Reading a series of nanobody swaps against a DUF3081 protein

The target is a DUF3081 domain-containing protein from Alteromonadales.

Target sequence: MKNELDSKFVLQVFDKIRNNGEHVDEKYRLEGVLAFTDFDGYTLYMQDALVSMQFGFHNQYRFDYQKSEDFEAFEKKLKYIDTHY

Starting nanobody, numbered sequentially along the chain: EVQLVESGGGLVQPGGSLTLSCAASGSITDFTPMAWYRQAPGKKRELVAGIFSFGLGAYMDSVKGRFTISRDNAKNSVYLQMNSLRAEDTAVYYCAAIKLSGSGFYAYWGQGTLVTVSS

The two are predicted to dock like this:
Amino acid sequence: MKNELDSKFVLQVFDKIRNNGEHVDEKYRLEGVLAFTDFDGYTLYMQDALVSMQFGFHNQYRFDYQKSEDFEAFEKKLKYIDTHY
Amino acid sequence: EVQLVESGGGLVQPGGSLTLSCAASGSITDFTPMAWYRQAPGKKRELVAGIFSFGLGAYMDSVKGRFTISRDNAKNSVYLQMNSLRAEDTAVYYCAAIKLSGSGFYAYWGQGTLVTVSS
Repeated sequence: MKNELDSKFVLQVFDKIRNNGEHVDEKYRLEGVLAFTDFDGYTLYMQDALVSMQFGFHNQYRFDYQKSEDFEAFEKKLKYIDTHY
Repeated sequence: EVQLVESGGGLVQPGGSLTLSCAASGSITDFTPMAWYRQAPGKKRELVAGIFSFGLGAYMDSVKGRFTISRDNAKNSVYLQMNSLRAEDTAVYYCAAIKLSGSGFYAYWGQGTLVTVSS
């Protein structure tokens, strides 16, 4: 399965979580999605309990998950954030 | 075709300041992350600072608090304000436009601009 989300979408959602989410321990939480960066800020992370996604300057865009339904649920959360915030 | 043109390099005293500019032409989009890299003689090119489309900047440890990256999407330009310069900052500085994809790392590079920090 090709699990490549559009970079514009990813960056927009990250920004919306950063602007609208609850700030806890240098991370932001919104609608069940946690958004944060690595120490240097070069890699963006978005994740829920089952799916982790990263996007940054040193590495390629990648997803880590076990089941395709976990990814689909995660994607729905991101789409919800994009359309409601 | 993407072209990146750096300017603003030069000779500066320790503790001084310089502003580097990078003008992009061609099919650069507002969503393209931009970055400054540098390469000192005998060293590998290193990522100095990057900036995402929404303006969030990231920096290597040794330049935090001294360097500021910014972008003007209307002018397709990115800037690096360098303050409190040190001899260790001497390098050729390269502007890069980063295309992120699942198929690999891909970047467009400028020709570079030399920054020399010397008393």

All structures and binding effects here are computed estimates, and none has been tested at the bench.

A35Y probably impairs binding, according to the prediction. In the starting design, our baseline, Ala35 of the binder's CDR1 rests against target Phe57. The tyrosine variant cannot be placed reliably on the target, so its contacts are unknown. A reasonable inference is that a phenol ring needs more room than the methyl group leaves it. Alanine stays.

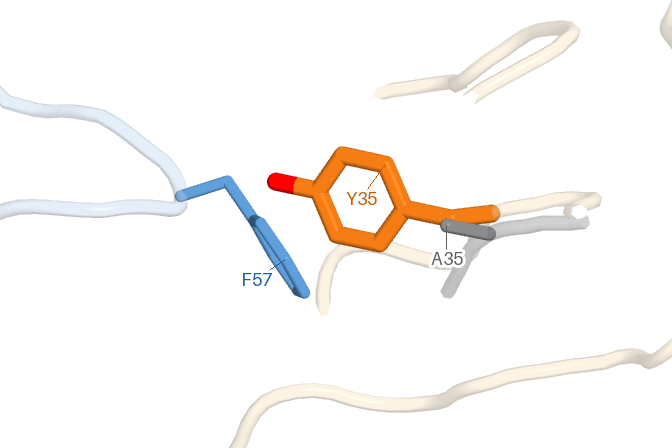
A35Y beside target Phe57, with the old side chain in gray, the new one in orange and the target in blue. Only one of the repeated predictions is pictured each time, with dashes for its possible hydrogen bonds; the description keeps to bonds found in a majority of the models.

L100R/F105Y seems to diminish predicted affinity. Both positions are in the binder's CDR3, where Leu100 lies against target Phe55 and Phe105 grazes target Phe57 and Gln60. No dependable complex emerges for the variant. Trading a greasy contact for a charged side chain could be the cost, but the swaps are not separated, and both are dropped.

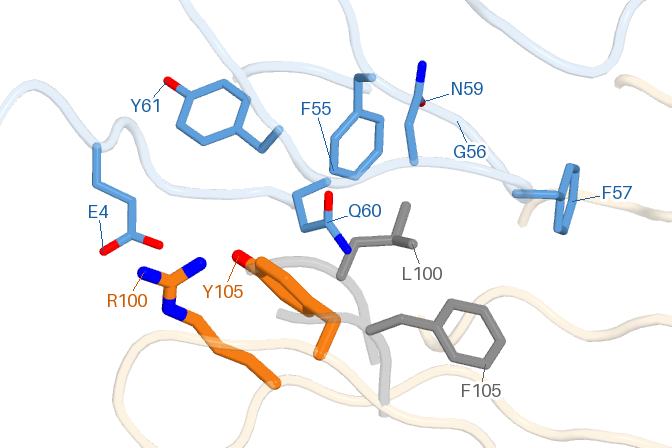
L100R/F105Y with nearby target residues, including Phe55, Phe57 and Gln60.

When F52V/F54S is introduced into the baseline, modelled binding declines. In the binder's CDR2, Phe52 meets target Leu11, Leu44 and Phe57, while Phe54 covers target Leu44 and a helical face made of Leu11, Phe14, Asp15 and Arg18. The variant's placement is uncertain, but valine and serine are presumably too small to cover this largely hydrophobic patch. Both rings remain.

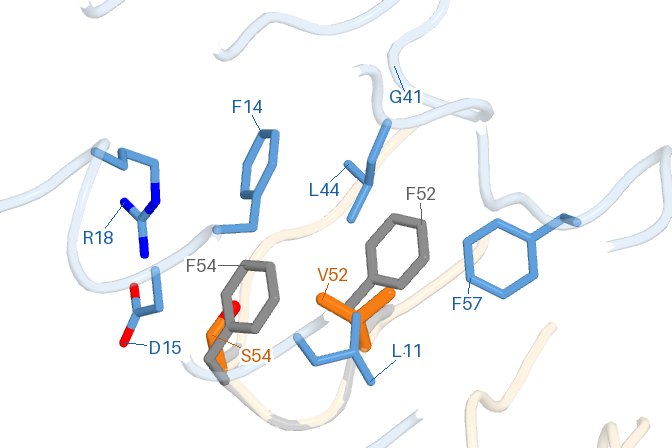
F52V/F54S with target residues including Leu11, Phe14, Leu44 and Phe57.

In the I51L variant, the binder's predicted hold on the target is essentially unchanged. Ile51 of CDR2 only brushes target Phe57, so a similar aliphatic side chain may have little to disturb. The leucine model is too uncertain to confirm that, and the baseline stands.

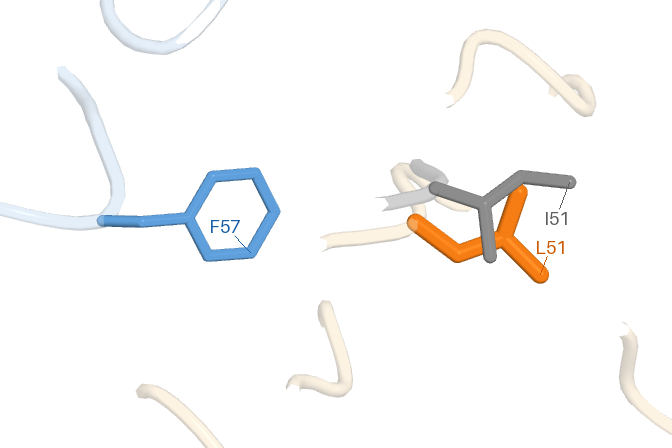
I51L near target Phe57.

Under the I51W variant, interaction with the target is expected to be largely unaffected. Tryptophan makes the same glancing contact with target Phe57 as isoleucine. Around it, binder Phe52 picks up target Tyr42 and Gly56, and binder Leu56 reaches target Phe14, while binder Phe54 loses target Phe14 and Leu44. These shifts may cancel out, and the swap is not kept.

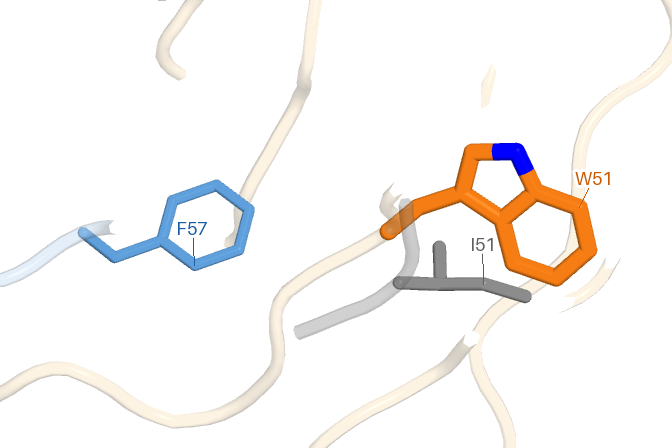
I51W near target Phe57.

F52E probably weakens binding, going by the calculation. It removes the CDR2 ring that sits among target Leu11, Leu44 and Phe57, and no trustworthy bound structure results. Burying a carboxylate among nonpolar groups means stripping away its water with little in return, which is a likely explanation. The baseline is retained.

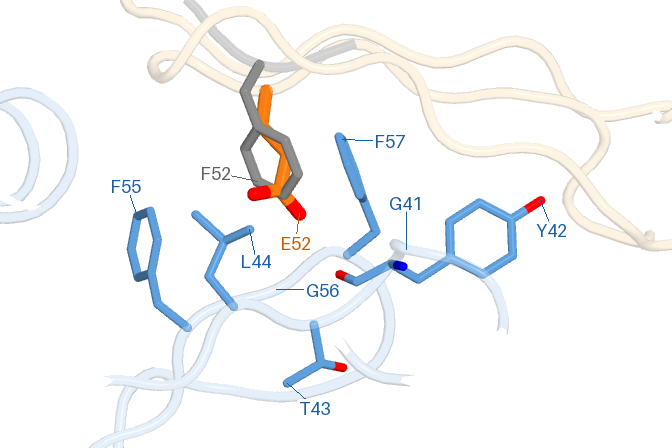
F52E with target residues including Tyr42, Leu44, Phe55 and Phe57.

A35F seems to lower computed affinity and is set aside. As with tyrosine, a ring replaces the small CDR1 side chain touching target Phe57, and the model settles on no clear arrangement. Since phenylalanine has no hydroxyl, the two results together point to bulk as the problem.

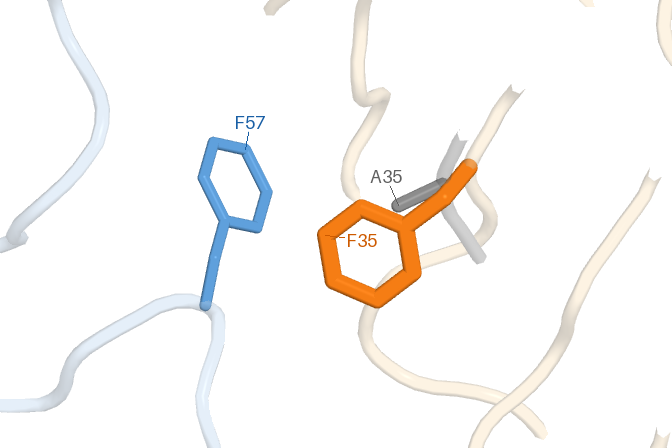
A35F beside target Phe57.

When Y106K goes into the baseline, predicted binding holds steady. Neither tyrosine nor lysine at this CDR3 position makes a lasting contact with the target, which probably explains why such a large chemical change matters so little. Tyrosine stays.

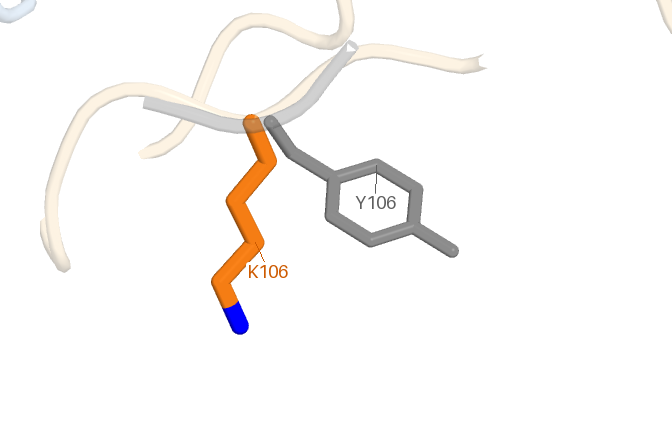
Y106K, with no target residue close enough to be drawn.

In the G102S/F105S variant, the binder's modelled grip is about the same. In CDR3, Gly102 skims target Tyr61 and Phe105 skims target Phe57 and Gln60. Afterwards, binder Ser102 rests on target Asn3, and binder Ser105 hydrogen bonds with target Asn59. The backbone of binder Tyr59 also gains a bond to target Tyr42. New hydrogen bonds need not pay off, perhaps because they replace equally good ones to water. Neither swap is carried forward.

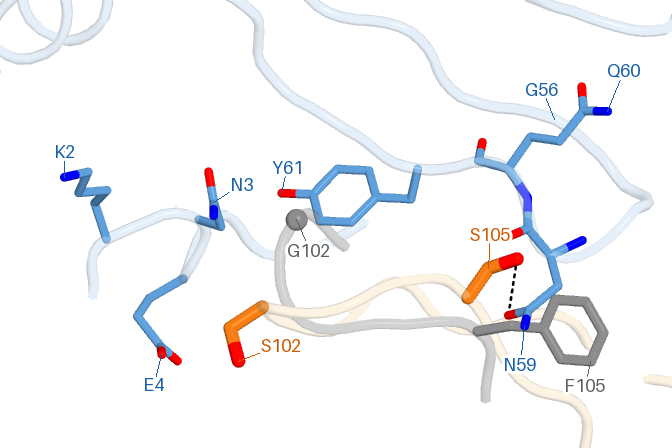
G102S/F105S with target residues including Asn3, Asn59, Gln60 and Tyr61.

Under M34I/F54H, interaction with the target is predicted to be disfavoured. Met34 in CDR1 hardly reaches target Phe57, whereas Phe54 in CDR2 lies across the target's helix and Leu44. The variant gives no reliable contacts to compare. The smaller, more polar histidine is the natural suspect, although an effect of M34I cannot be excluded. The pair is dropped.

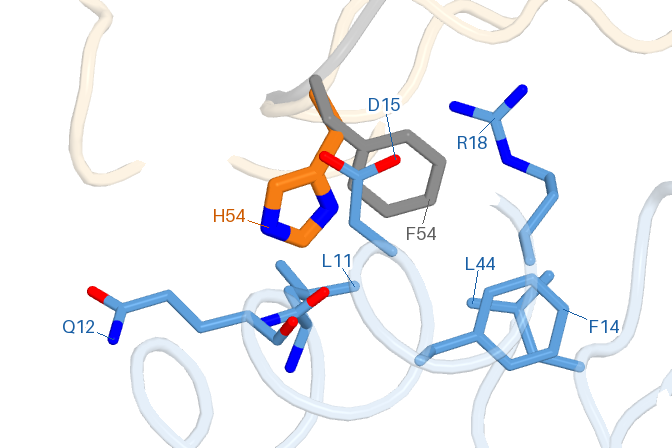
F54H with target residues including Leu11, Phe14, Asp15 and Arg18.

S53Y/I98P probably makes no real difference to computed binding. Ser53 in CDR2 just grazes target Leu11, while tyrosine there leans on target Asp15 and hydrogen bonds to it. In CDR3, Ile98 sits against target Phe57, but proline only brushes target Gln60. Elsewhere, binder Tyr59 gains a backbone bond to target Tyr42 and binder Tyr106 reaches target Phe57, while binder Ala35 and Leu100 lose target Phe57 and Phe55, respectively. It looks like an even trade, and the baseline stands.

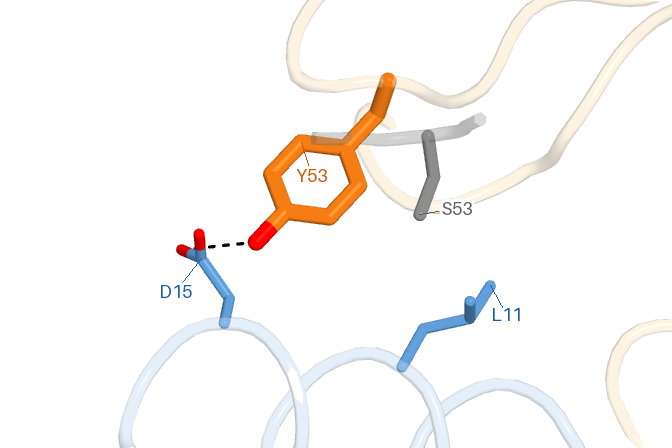
S53Y with target Leu11 and Asp15.

F52W seems to enhance predicted affinity. Tryptophan keeps this CDR2 position's contacts with target Leu11, Leu44 and Phe57, extends to target Phe55 and Gly56, and hydrogen bonds to the backbone of target Gly41. An indole offers a broader surface than a phenyl ring, plus an NH donor, which plausibly suits a hydrophobic site edged by backbone. That apparently outweighs a lost bond from the backbone of binder Val48 to target Tyr42. This variant becomes the baseline.

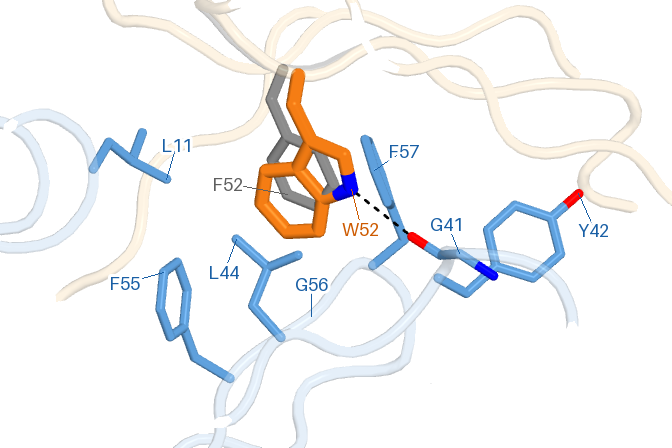
F52W with target residues including Leu11, Gly41, Leu44 and Phe57.

When P33A/F105N is added to that baseline, modelled binding improves. In CDR1, Pro33 touches target Leu11 and Phe57, and alanine keeps only Phe57. In CDR3, the faint contact of Phe105 with target Phe57 gives way to a hydrogen bond from asparagine to the backbone of target His58. Binder Thr32 now meets target Phe55, and target Tyr42 gains packing from binder Trp52 and recovers its bond to binder Val48. Meanwhile, binder Phe31 leaves target Lys8 and Gln12, and binder Ala35 leaves target Phe57. Removing proline may let CDR1 resettle, and asparagine may suit the target's exposed backbone, but neither swap can be credited alone. Both join the baseline.

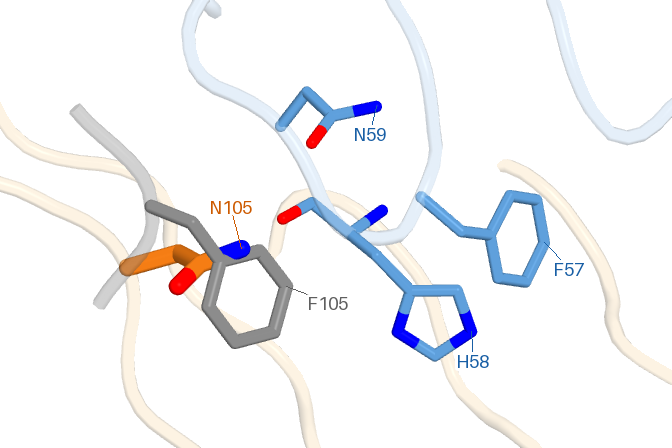
F105N with target Phe57, His58 and Asn59.

In the F54L/Y59R variant, the binder's predicted hold is far weaker. Within CDR2, Phe54 spans target Leu11, Phe14, Asp15, Arg18 and Leu44, but leucine reaches only Leu11. Binder Arg59 keeps the backbone-to-backbone bond that tyrosine makes with target Asp40. Binder Val48 and Lys64 lose their bonds to target Tyr42 and Phe39, respectively, while binder Thr32 gains one to target Ser7 and binder Ala35 returns to target Phe57. The shrunken footprint at position 54 suggests that being hydrophobic is not enough there, though Y59R may contribute. Neither is kept.

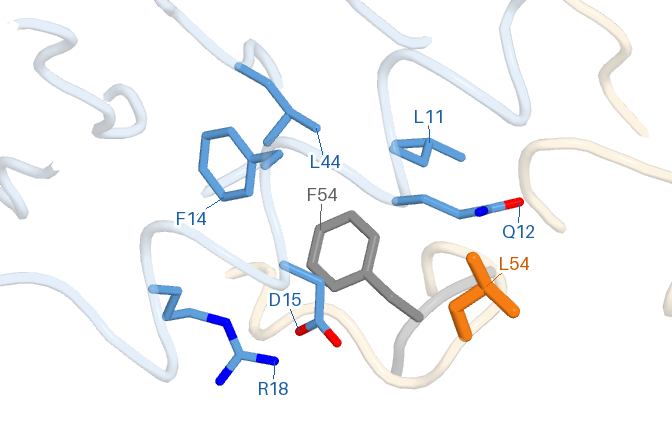
F54L with target residues including Leu11, Phe14, Arg18 and Leu44.

Under the G50W variant, interaction is expected to be strongly disfavoured. Gly50 of CDR2 lightly touches target Tyr42 and Phe57, and the tryptophan version finds no convincing fit. Light contact from a glycine need not mean spare room, and an indole here may simply hold the two surfaces apart. Glycine stays.

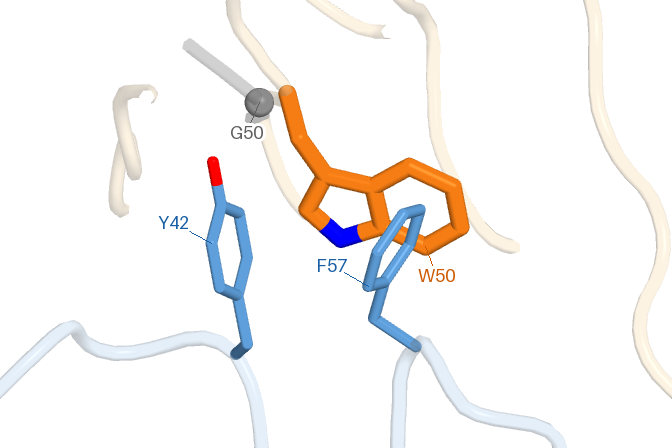
G50W with target Tyr42 and Phe57.

T32D/G104S probably improves binding, and by a large predicted margin. In CDR1, Thr32 lies against target Phe55, whereas aspartate hydrogen bonds to target Ser7 and rests on target Leu11. Position 104 in CDR3 only skims target Gln60 as either glycine or serine. Binder Lys99 also gains a bond to target Ser7, and binder Leu47 adds a backbone bond to target Tyr42 and contact with target Phe57, while binder Trp52 loses its packing with Tyr42. A carboxylate is a good partner for a serine hydroxyl, which offers one explanation, but serine could also help by restricting the flexibility of CDR3. The pair is kept together.

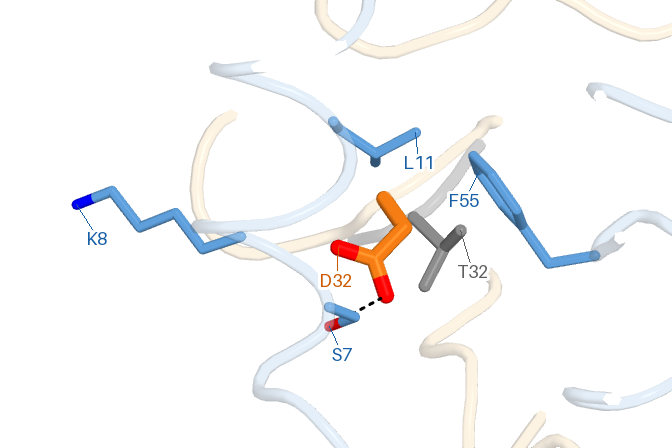
T32D with target Ser7, Lys8, Leu11 and Phe55.

The best design overall is therefore T32D/P33A/F52W/G104S/F105N. It is predicted to bind far better than the start, with moderate confidence in the modelled interface.

Final sequence: EVQLVESGGGLVQPGGSLTLSCAASGSITDFDAMAWYRQAPGKKRELVAGIWSFGLGAYMDSVKGRFTISRDNAKNSVYLQMNSLRAEDTAVYYCAAIKLSGSSNYAYWGQGTLVTVSS

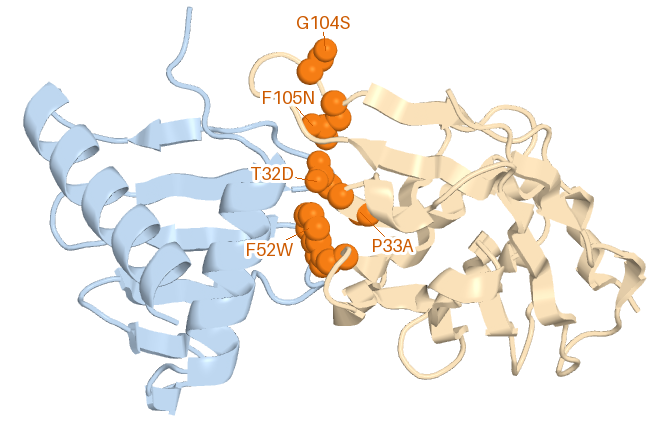
The whole final complex, with the target in pale blue, the binder in pale orange and the side chains that differ from the start as orange spheres.

For this target, the predictions favour a binder built around large aromatic side chains in CDR2. Tryptophan at 52 covers target Leu11, Leu44 and Phe57 while bonding to the backbone of target Gly41, and phenylalanine at 54 lies along the target's helix. Binder Ala33, Leu47 and Ile98 supply nonpolar surface around target Phe57, and binder Leu100 does the same for target Phe55.

Around that core, the favoured design uses polar groups. Binder Asp32 and Lys99 bond to target Ser7, binder Ser101 and Gly102 to target Glu4, and binder Asn105 to the target's backbone, now at Gly56. Bear in mind that Asp32 and Asn105 each arrive with a partner swap. The target loop from Phe39 to Tyr42 is held by the binder's backbone at 47, 48, 59 and 60, and by a salt bridge from binder Lys64 to target Asp40.

The predictions argue against bulky rings at binder positions 35 and 50 and against a negative charge at 52. With the caution due to paired swaps, they also discourage smaller or more polar residues at 54, valine at 52 and arginine at 100. Binder positions 51 and 106 tolerate the swaps tried but gain nothing from them.